User: A glutamate borders a hydrophobic patch on my target, ribosomal-protein-S5p-alanine acetyltransferase from Fusibacter. I have a 66-residue minibinder for that site.

Target: MIFIENEHIKCRATLSADLEFVKTAEGDAENSRFVSQWTVSQHLAAIGDEDQMHITIEDSKTGKKVGYMLVAGLKNNNNNIELRRIVITDKGHGYGRQAFILMKQYIFDELKAHRLWLDVKTYNERGRHLYKSEGFVEEGIMRESTFYNGQYDSMVIMSILEHEYREFVHML

Starting binder: SNKKISQKELAEVVAPFDEQIDKLLGKLTESEQIEFFETLGELAEEGLEEEIKKYIDKSIEKFKNR

Predicted starting complex, target first:
Amino acid sequence: MIFIENEHIKCRATLSADLEFVKTAEGDAENSRFVSQWTVSQHLAAIGDEDQMHITIEDSKTGKKVGYMLVAGLKNNNNNIELRRIVITDKGHGYGRQAFILMKQYIFDELKAHRLWLDVKTYNERGRHLYKSEGFVEEGIMRESTFYNGQYDSMVIMSILEHEYREFVHML
Amino acid sequence: SNKKISQKELAEVVAPFDEQIDKLLGKLTESEQIEFFETLGELAEEGLEEEIKKYIDKSIEKFKNR
Repeated sequence: MIFIENEHIKCRATLSADLEFVKTAEGDAENSRFVSQWTVSQHLAAIGDEDQMHITIEDSKTGKKVGYMLVAGLKNNNNNIELRRIVITDKGHGYGRQAFILMKQYIFDELKAHRLWLDVKTYNERGRHLYKSEGFVEEGIMRESTFYNGQYDSMVIMSILEHEYREFVHML
Repeated sequence: SNKKISQKELAEVVAPFDEQIDKLLGKLTESEQIEFFETLGELAEEGLEEEIKKYIDKSIEKFKNR
């Protein structure tokens, strides 16, 4: 199933056959710093969960897999949707920017969300800068809310609201 | 059974094998990993739950000494 596409990328439902790519992408040294390693059954469960979207990103011209995304909260009663994960494997070619453009369009226009949100570790300065450039606003810090590698990390909560998305699109 | 196995049902069948599958994948080449996941999907589409379990067991055994 194709969720959304343009001339640059296609965002489609992940199939079990894509899991070699997904597992490789999440395990890559450049990504593993920021992305937890899920088991095969966790990925399969997400593919089959009506509350989640497991998304494979392809280059529209070549069909090459260039990344994946996880989105959650499709059943959220307050119309809040979470970008749980975004991994781009073919970096430096604008695929990340295109993925954000299409994801925001799908989430707000097709899914009728009010709020799209994410969390990011406070020390992930590149991630925070990227999300700000995509229109996300920092809401606050969840102090020492995560335990990894023997230490407690703080998370920044970031979001974009529907009317902010509409204003952002009008400026283009 | 000729009933297609859903992705949720496939996750439940696979879950008991997660640790063993992670070890298996670490031993496989890229093409072998692709074949493994393609075969799981094909067996699920055919509704062959017991064949999924057998395939996982055989794959683990086949590559155990690598």

What is the expected affinity change for the binder variant A11Q with Q33L?

Reply: A large predicted decrease. All structures and outcomes here come from evaluating computer-modelled interfaces, not from measurement. Ala11, on the binder's first helix, rests against target Leu44 and Ala45, while Gln33, on its second, meets target Glu20. The variant has no reliable pose, so contacts cannot explain the loss. The start remains the running best until something beats it.

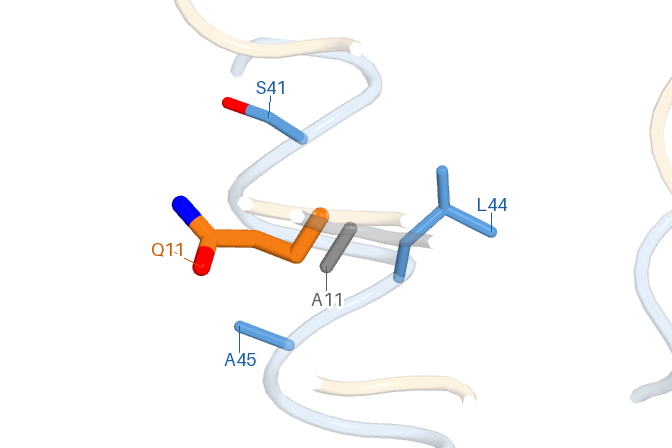
A11Q, with the old side chain gray, the new orange, and target Ser41, Leu44 and Ala45 blue. Dashes in these pictures mark polar contacts in a single prediction; a bond that most other predictions lack is treated as absent in the text.

User: Does I21R with G41L make this a weaker binder?

Reply: Yes, much weaker in the prediction. Binder Ile21 covers target Val40, and binder Gly41 grazes target Ser16. Charge against a hydrophobic residue or bulk replacing glycine could hurt, but the variant's placement is too uncertain to tell.

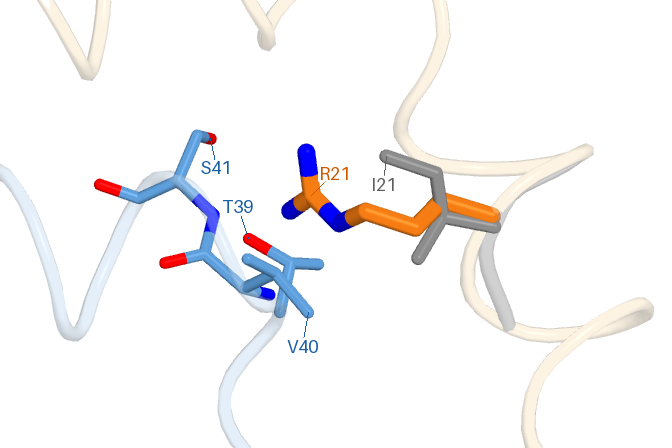
I21R laid onto the earlier pose, near target Thr39, Val40 and Ser41.

User: Predict the consequence of L25F with F37Y for target engagement.

Reply: Probably far weaker engagement. Binder position 25 goes from skimming target Lys23 and Val40 to lying against Lys23 and Thr24. Binder Tyr37 keeps phenylalanine's contacts with target Leu19, Glu20 and Val40, adding Ala17. These gains don't explain the loss, though burying a hydroxyl may be costly.

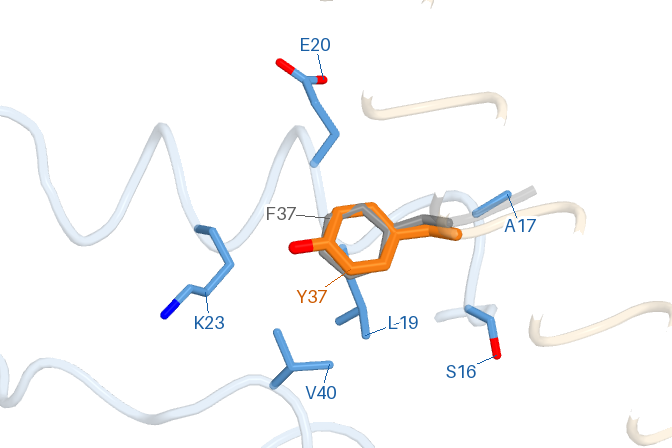
F37Y among target Ala17, Leu19, Glu20 and Val40.

User: Would ordering D22E with L25D give me a better binder?

Reply: No, a much worse one is predicted. Binder Glu22 loses aspartate's salt bridge to target Lys23, binder Asp25 makes no lasting contact, and binder Ile21 leaves target Val40. Extra acidity may suit this hydrophobic edge poorly.

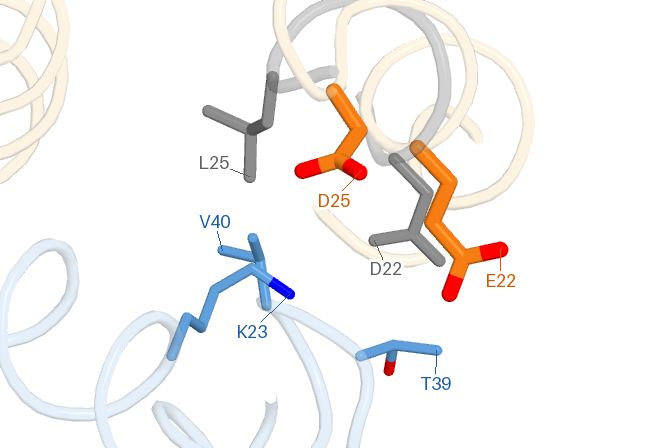
D22E and L25D near target Lys23, Thr39 and Val40.

User: How should affinity change with Q7S and F37L?

Reply: An increase is expected, making this the running best. Binder Ser7 still meets target Ile47, and binder Leu37 retains target Leu19, Glu20 and Val40. Binder Lys8, Ala11 and Glu30 gain contacts with target Gly48, Ser41 and Glu20, respectively. Smaller side chains may let the helices settle, but neither mutation can be credited alone.

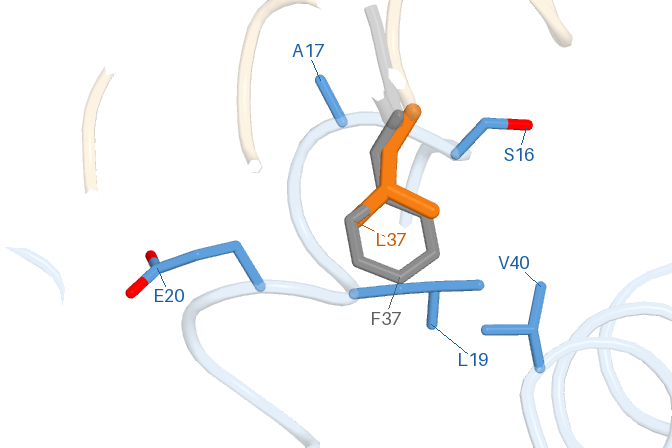
F37L beside target Leu19, Glu20 and Val40.

User: Does adding S7Y and Q33G weaken binding?

Reply: No, predicted binding is stronger, and both carry forward into the running best. Binder Tyr7 keeps target Ile47, reaches Leu44 and Ser16, and hydrogen-bonds to that serine's backbone. Binder Gly33 largely withdraws from target Glu20, while binder Leu37's backbone bonds to target Ser16. These gains plausibly outweigh the lost packing of binder Lys8 and Glu30.

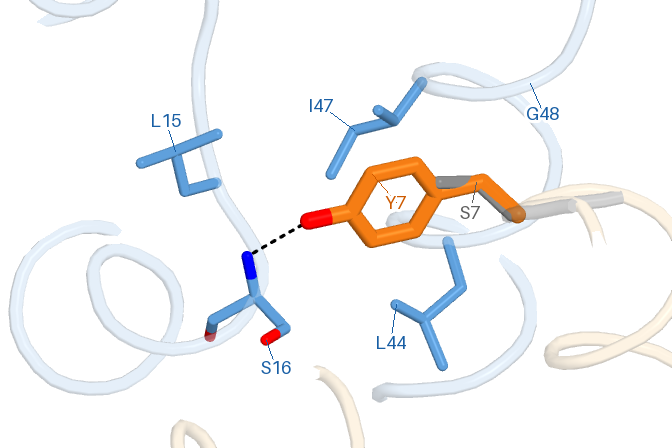
S7Y with target Ser16, Leu44 and Ile47.

User: What would E30P with E38A do to engagement?

Reply: Probably nothing, so neither is kept. Binder position 30 only brushes target Glu20 either way, and shortening binder Glu38 loosens its contact with target Ala17. Both second-helix side chains appear peripheral.

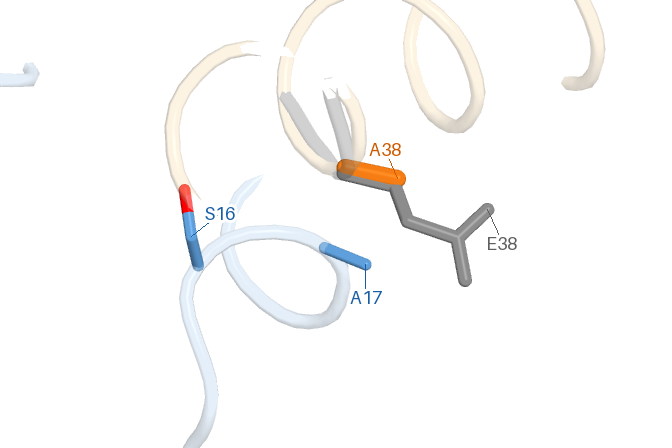
E38A near target Ser16 and Ala17.

User: Would V14I with E30D be a better binder to order?

Reply: No, it is predicted to be worse. Binder Ile14 adds target Val40 to valine's contacts with Ser41 and Leu44, but binder Asp30 brings negative charge close to target Glu20. Repulsion or crowding could be responsible.

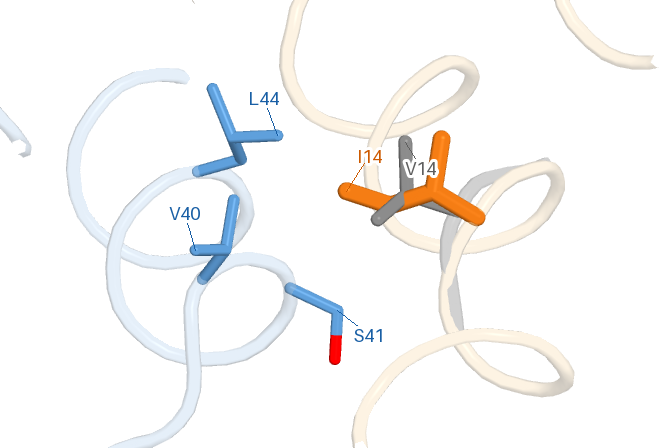
V14I facing target Val40, Ser41 and Leu44.

User: What affinity change is expected from I21L with E38P?

Reply: A large computed decrease. Binder Leu21 scarcely reaches target Val40, which isoleucine covers. Binder Pro38 still meets target Ala17, but proline may distort the second helix: binder Ile34 and Leu37 lose target Glu20 and Val40, respectively.

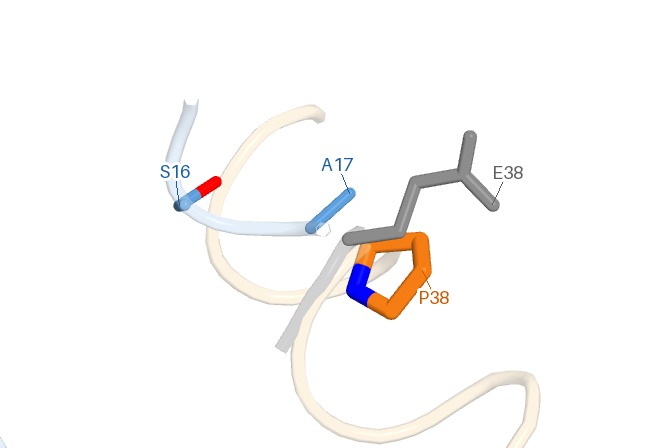
E38P beside target Ser16 and Ala17.

User: Is the binder weaker with D18S and I34L?

Reply: Yes, far weaker as modelled. Asp18, on the binder's first helix, hydrogen-bonds to target Thr39 and Ser41, including the latter's backbone. Serine merely touches Thr39. Binder position 34 also trades target Glu20 for Ala17. The lost hydrogen bonds seem the likelier cause.

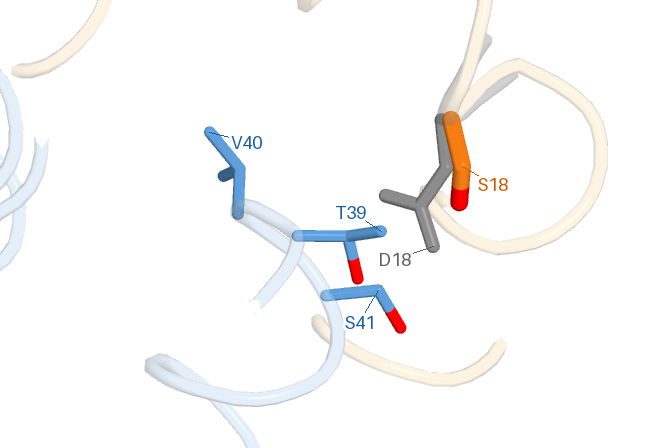
D18S with target Thr39, Val40 and Ser41.

User: Predict how A11Y with D18E affects engagement.

Reply: Probably much weaker engagement. Binder Glu18 keeps the hydrogen bond to target Thr39 but loses those to Ser41, suggesting that length matters as well as charge. Binder Tyr11 retains alanine's neighbours, perhaps crowding them, and binder Ile21 loses target Val40.

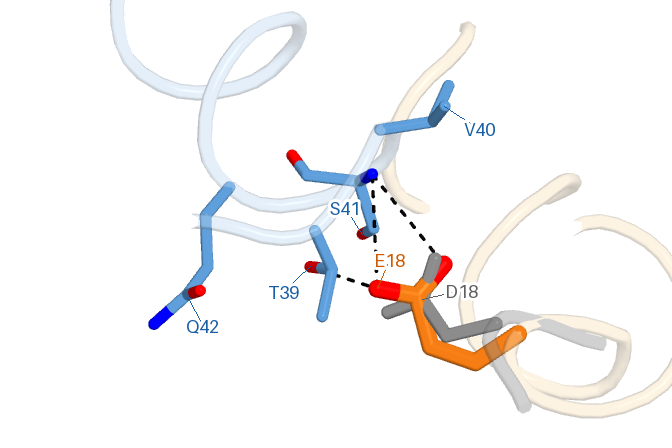
D18E near target Thr39, Ser41 and Gln42.

User: Would ordering A15H with I34R improve on what I have?

Reply: No, expect an equivalent binder, so the running best stands. Binder His15 hydrogen-bonds to target Ser41, which alanine hardly reaches, and binder position 34 switches from target Glu20 to Ala17. An added hydrogen bond need not bring a net gain.

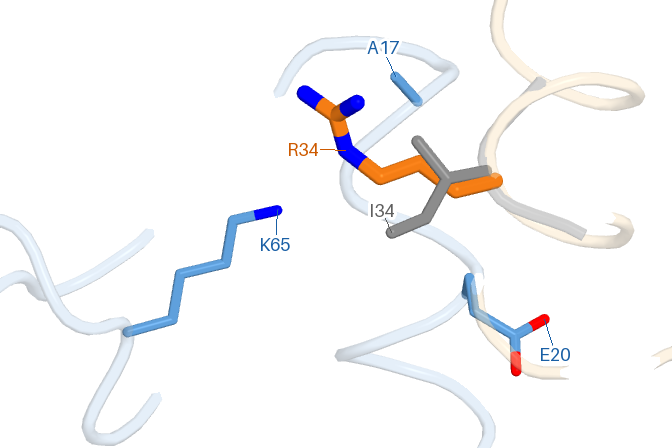
I34R with target Ala17, Glu20 and Lys65.

User: What happens to expected affinity with L10A and G33F?

Reply: A steep predicted fall. Binder Ala10 loses leucine's hold on target Leu44, while binder Phe33 meets target Ser16. The pose shifts, and despite new contacts elsewhere, binder Tyr7 loses its hydrogen bond and binder Ile21 and Ile34 lose their packing. Removing bulk from one helix and adding it to the other may tip the binder.

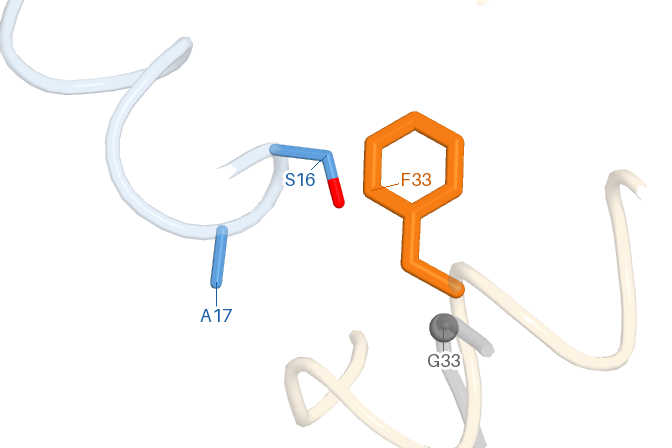
G33F near target Ser16 and Ala17, with the old binder laid onto the new pose.

User: Do Y7T and L10T make it a weaker binder?

Reply: Yes, predicted binding is far weaker. Binder Thr7 touches only target Gly48, giving up Ser16, Leu44 and Ile47, and binder Thr10 also lets go of target Leu44. Binder Leu37's backbone bond disappears too. Threonine seems too short and polar to cover this patch.

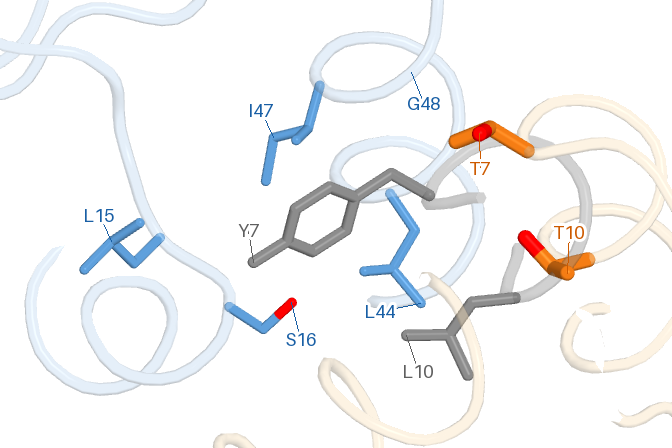
Y7T and L10T near target Ser16, Leu44, Ile47 and Gly48.

User: What follows for engagement from Y7F with L37F?

Reply: Probably no change, and neither is retained. Binder Phe7 packs like tyrosine without the hydrogen bond, hinting that the ring matters more than the hydroxyl. Binder Phe37 preserves leucine's contacts and adds target Ala17, which could mask a loss.

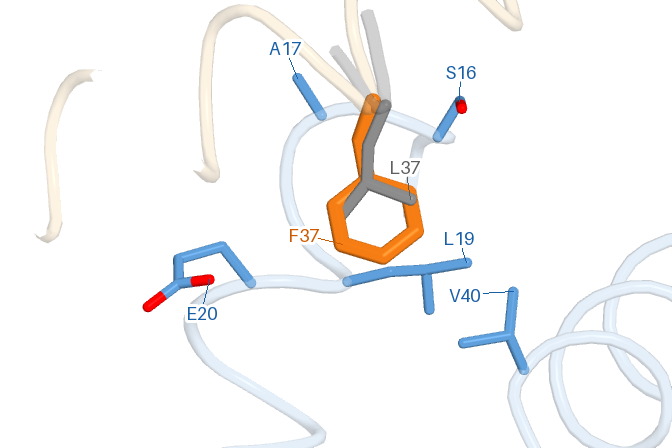
L37F among target Ala17, Leu19, Glu20 and Val40.

User: Would I get a better binder from L25I with L37Y?

Reply: No, a far worse one by prediction. Binder position 25 still meets target Lys23. Binder Tyr37 keeps leucine's packing but loses the backbone bond to target Ser16. Despite gains elsewhere, binder Val14 and Ile34 lose target Ser41 and Glu20, respectively. Since phenylalanine appears tolerated, the hydroxyl is suspect, though both Tyr37 variants also alter position 25.

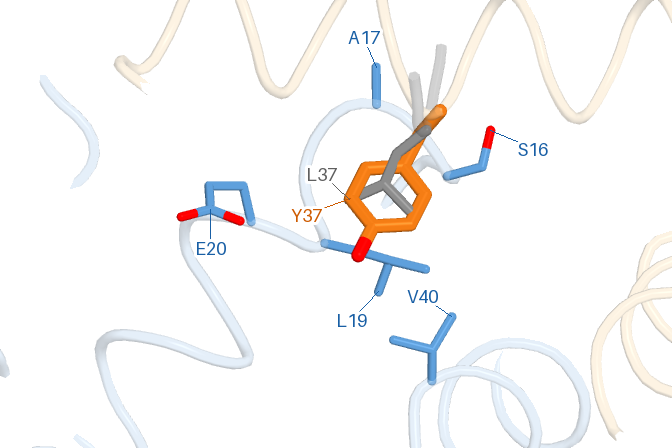
L37Y with target Ser16, Leu19, Glu20 and Val40.

User: What is the expected affinity change for A11E with G33S?

Reply: A large predicted decrease. Binder Glu11 keeps target Ser41 and Ala45 but loses Leu44, while binder Ser33 presses against target Glu20, which glycine only skims. Binder Tyr7 leaves target Ser16 and Leu44 and picks up Asp49. A longer, charged residue may not fit alanine's space.

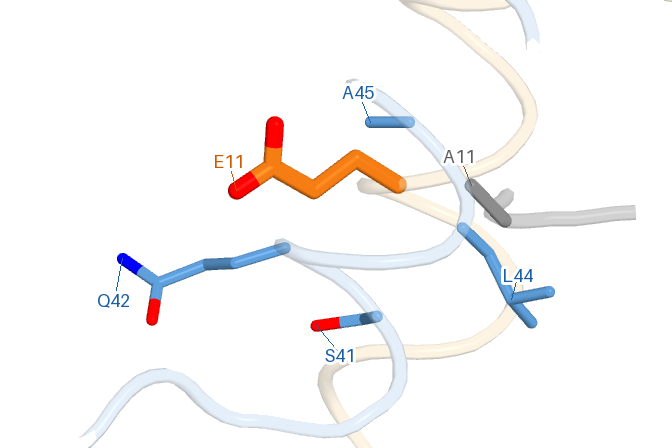
A11E facing target Ser41, Leu44 and Ala45.

User: Which design is best overall, and what does this target want?

Reply: The design carrying Q7Y, Q33G and F37L, predicted to bind far better than the start, with a confidently modelled interface: SNKKISYKELAEVVAPFDEQIDKLLGKLTESEGIEFLETLGELAEEGLEEEIKKYIDKSIEKFKNR

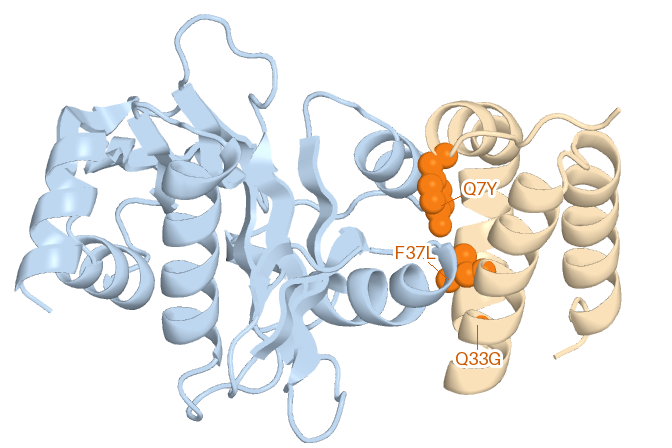
The final complex, target pale blue and binder pale orange, with side chains differing from the start as orange spheres.

On the binder's first helix, the predictions favor an aromatic residue at 7, with Leu10, small Ala11 and Val14 around target Leu44. They also favor binder Asp18 bonding to target Thr39 and Ser41, binder Ile21 covering target Val40, and binder Asp22 pairing with target Lys23. On the second helix, they favor glycine at 33 and leucine or phenylalanine at 37, against target Leu19, Glu20 and Val40.

In the binder, they disfavor shortening Leu10, enlarging Ala11, replacing Asp18 or Ile21, tyrosine at 37 and proline at 38. Because the mutations come in pairs, each preference remains an inference.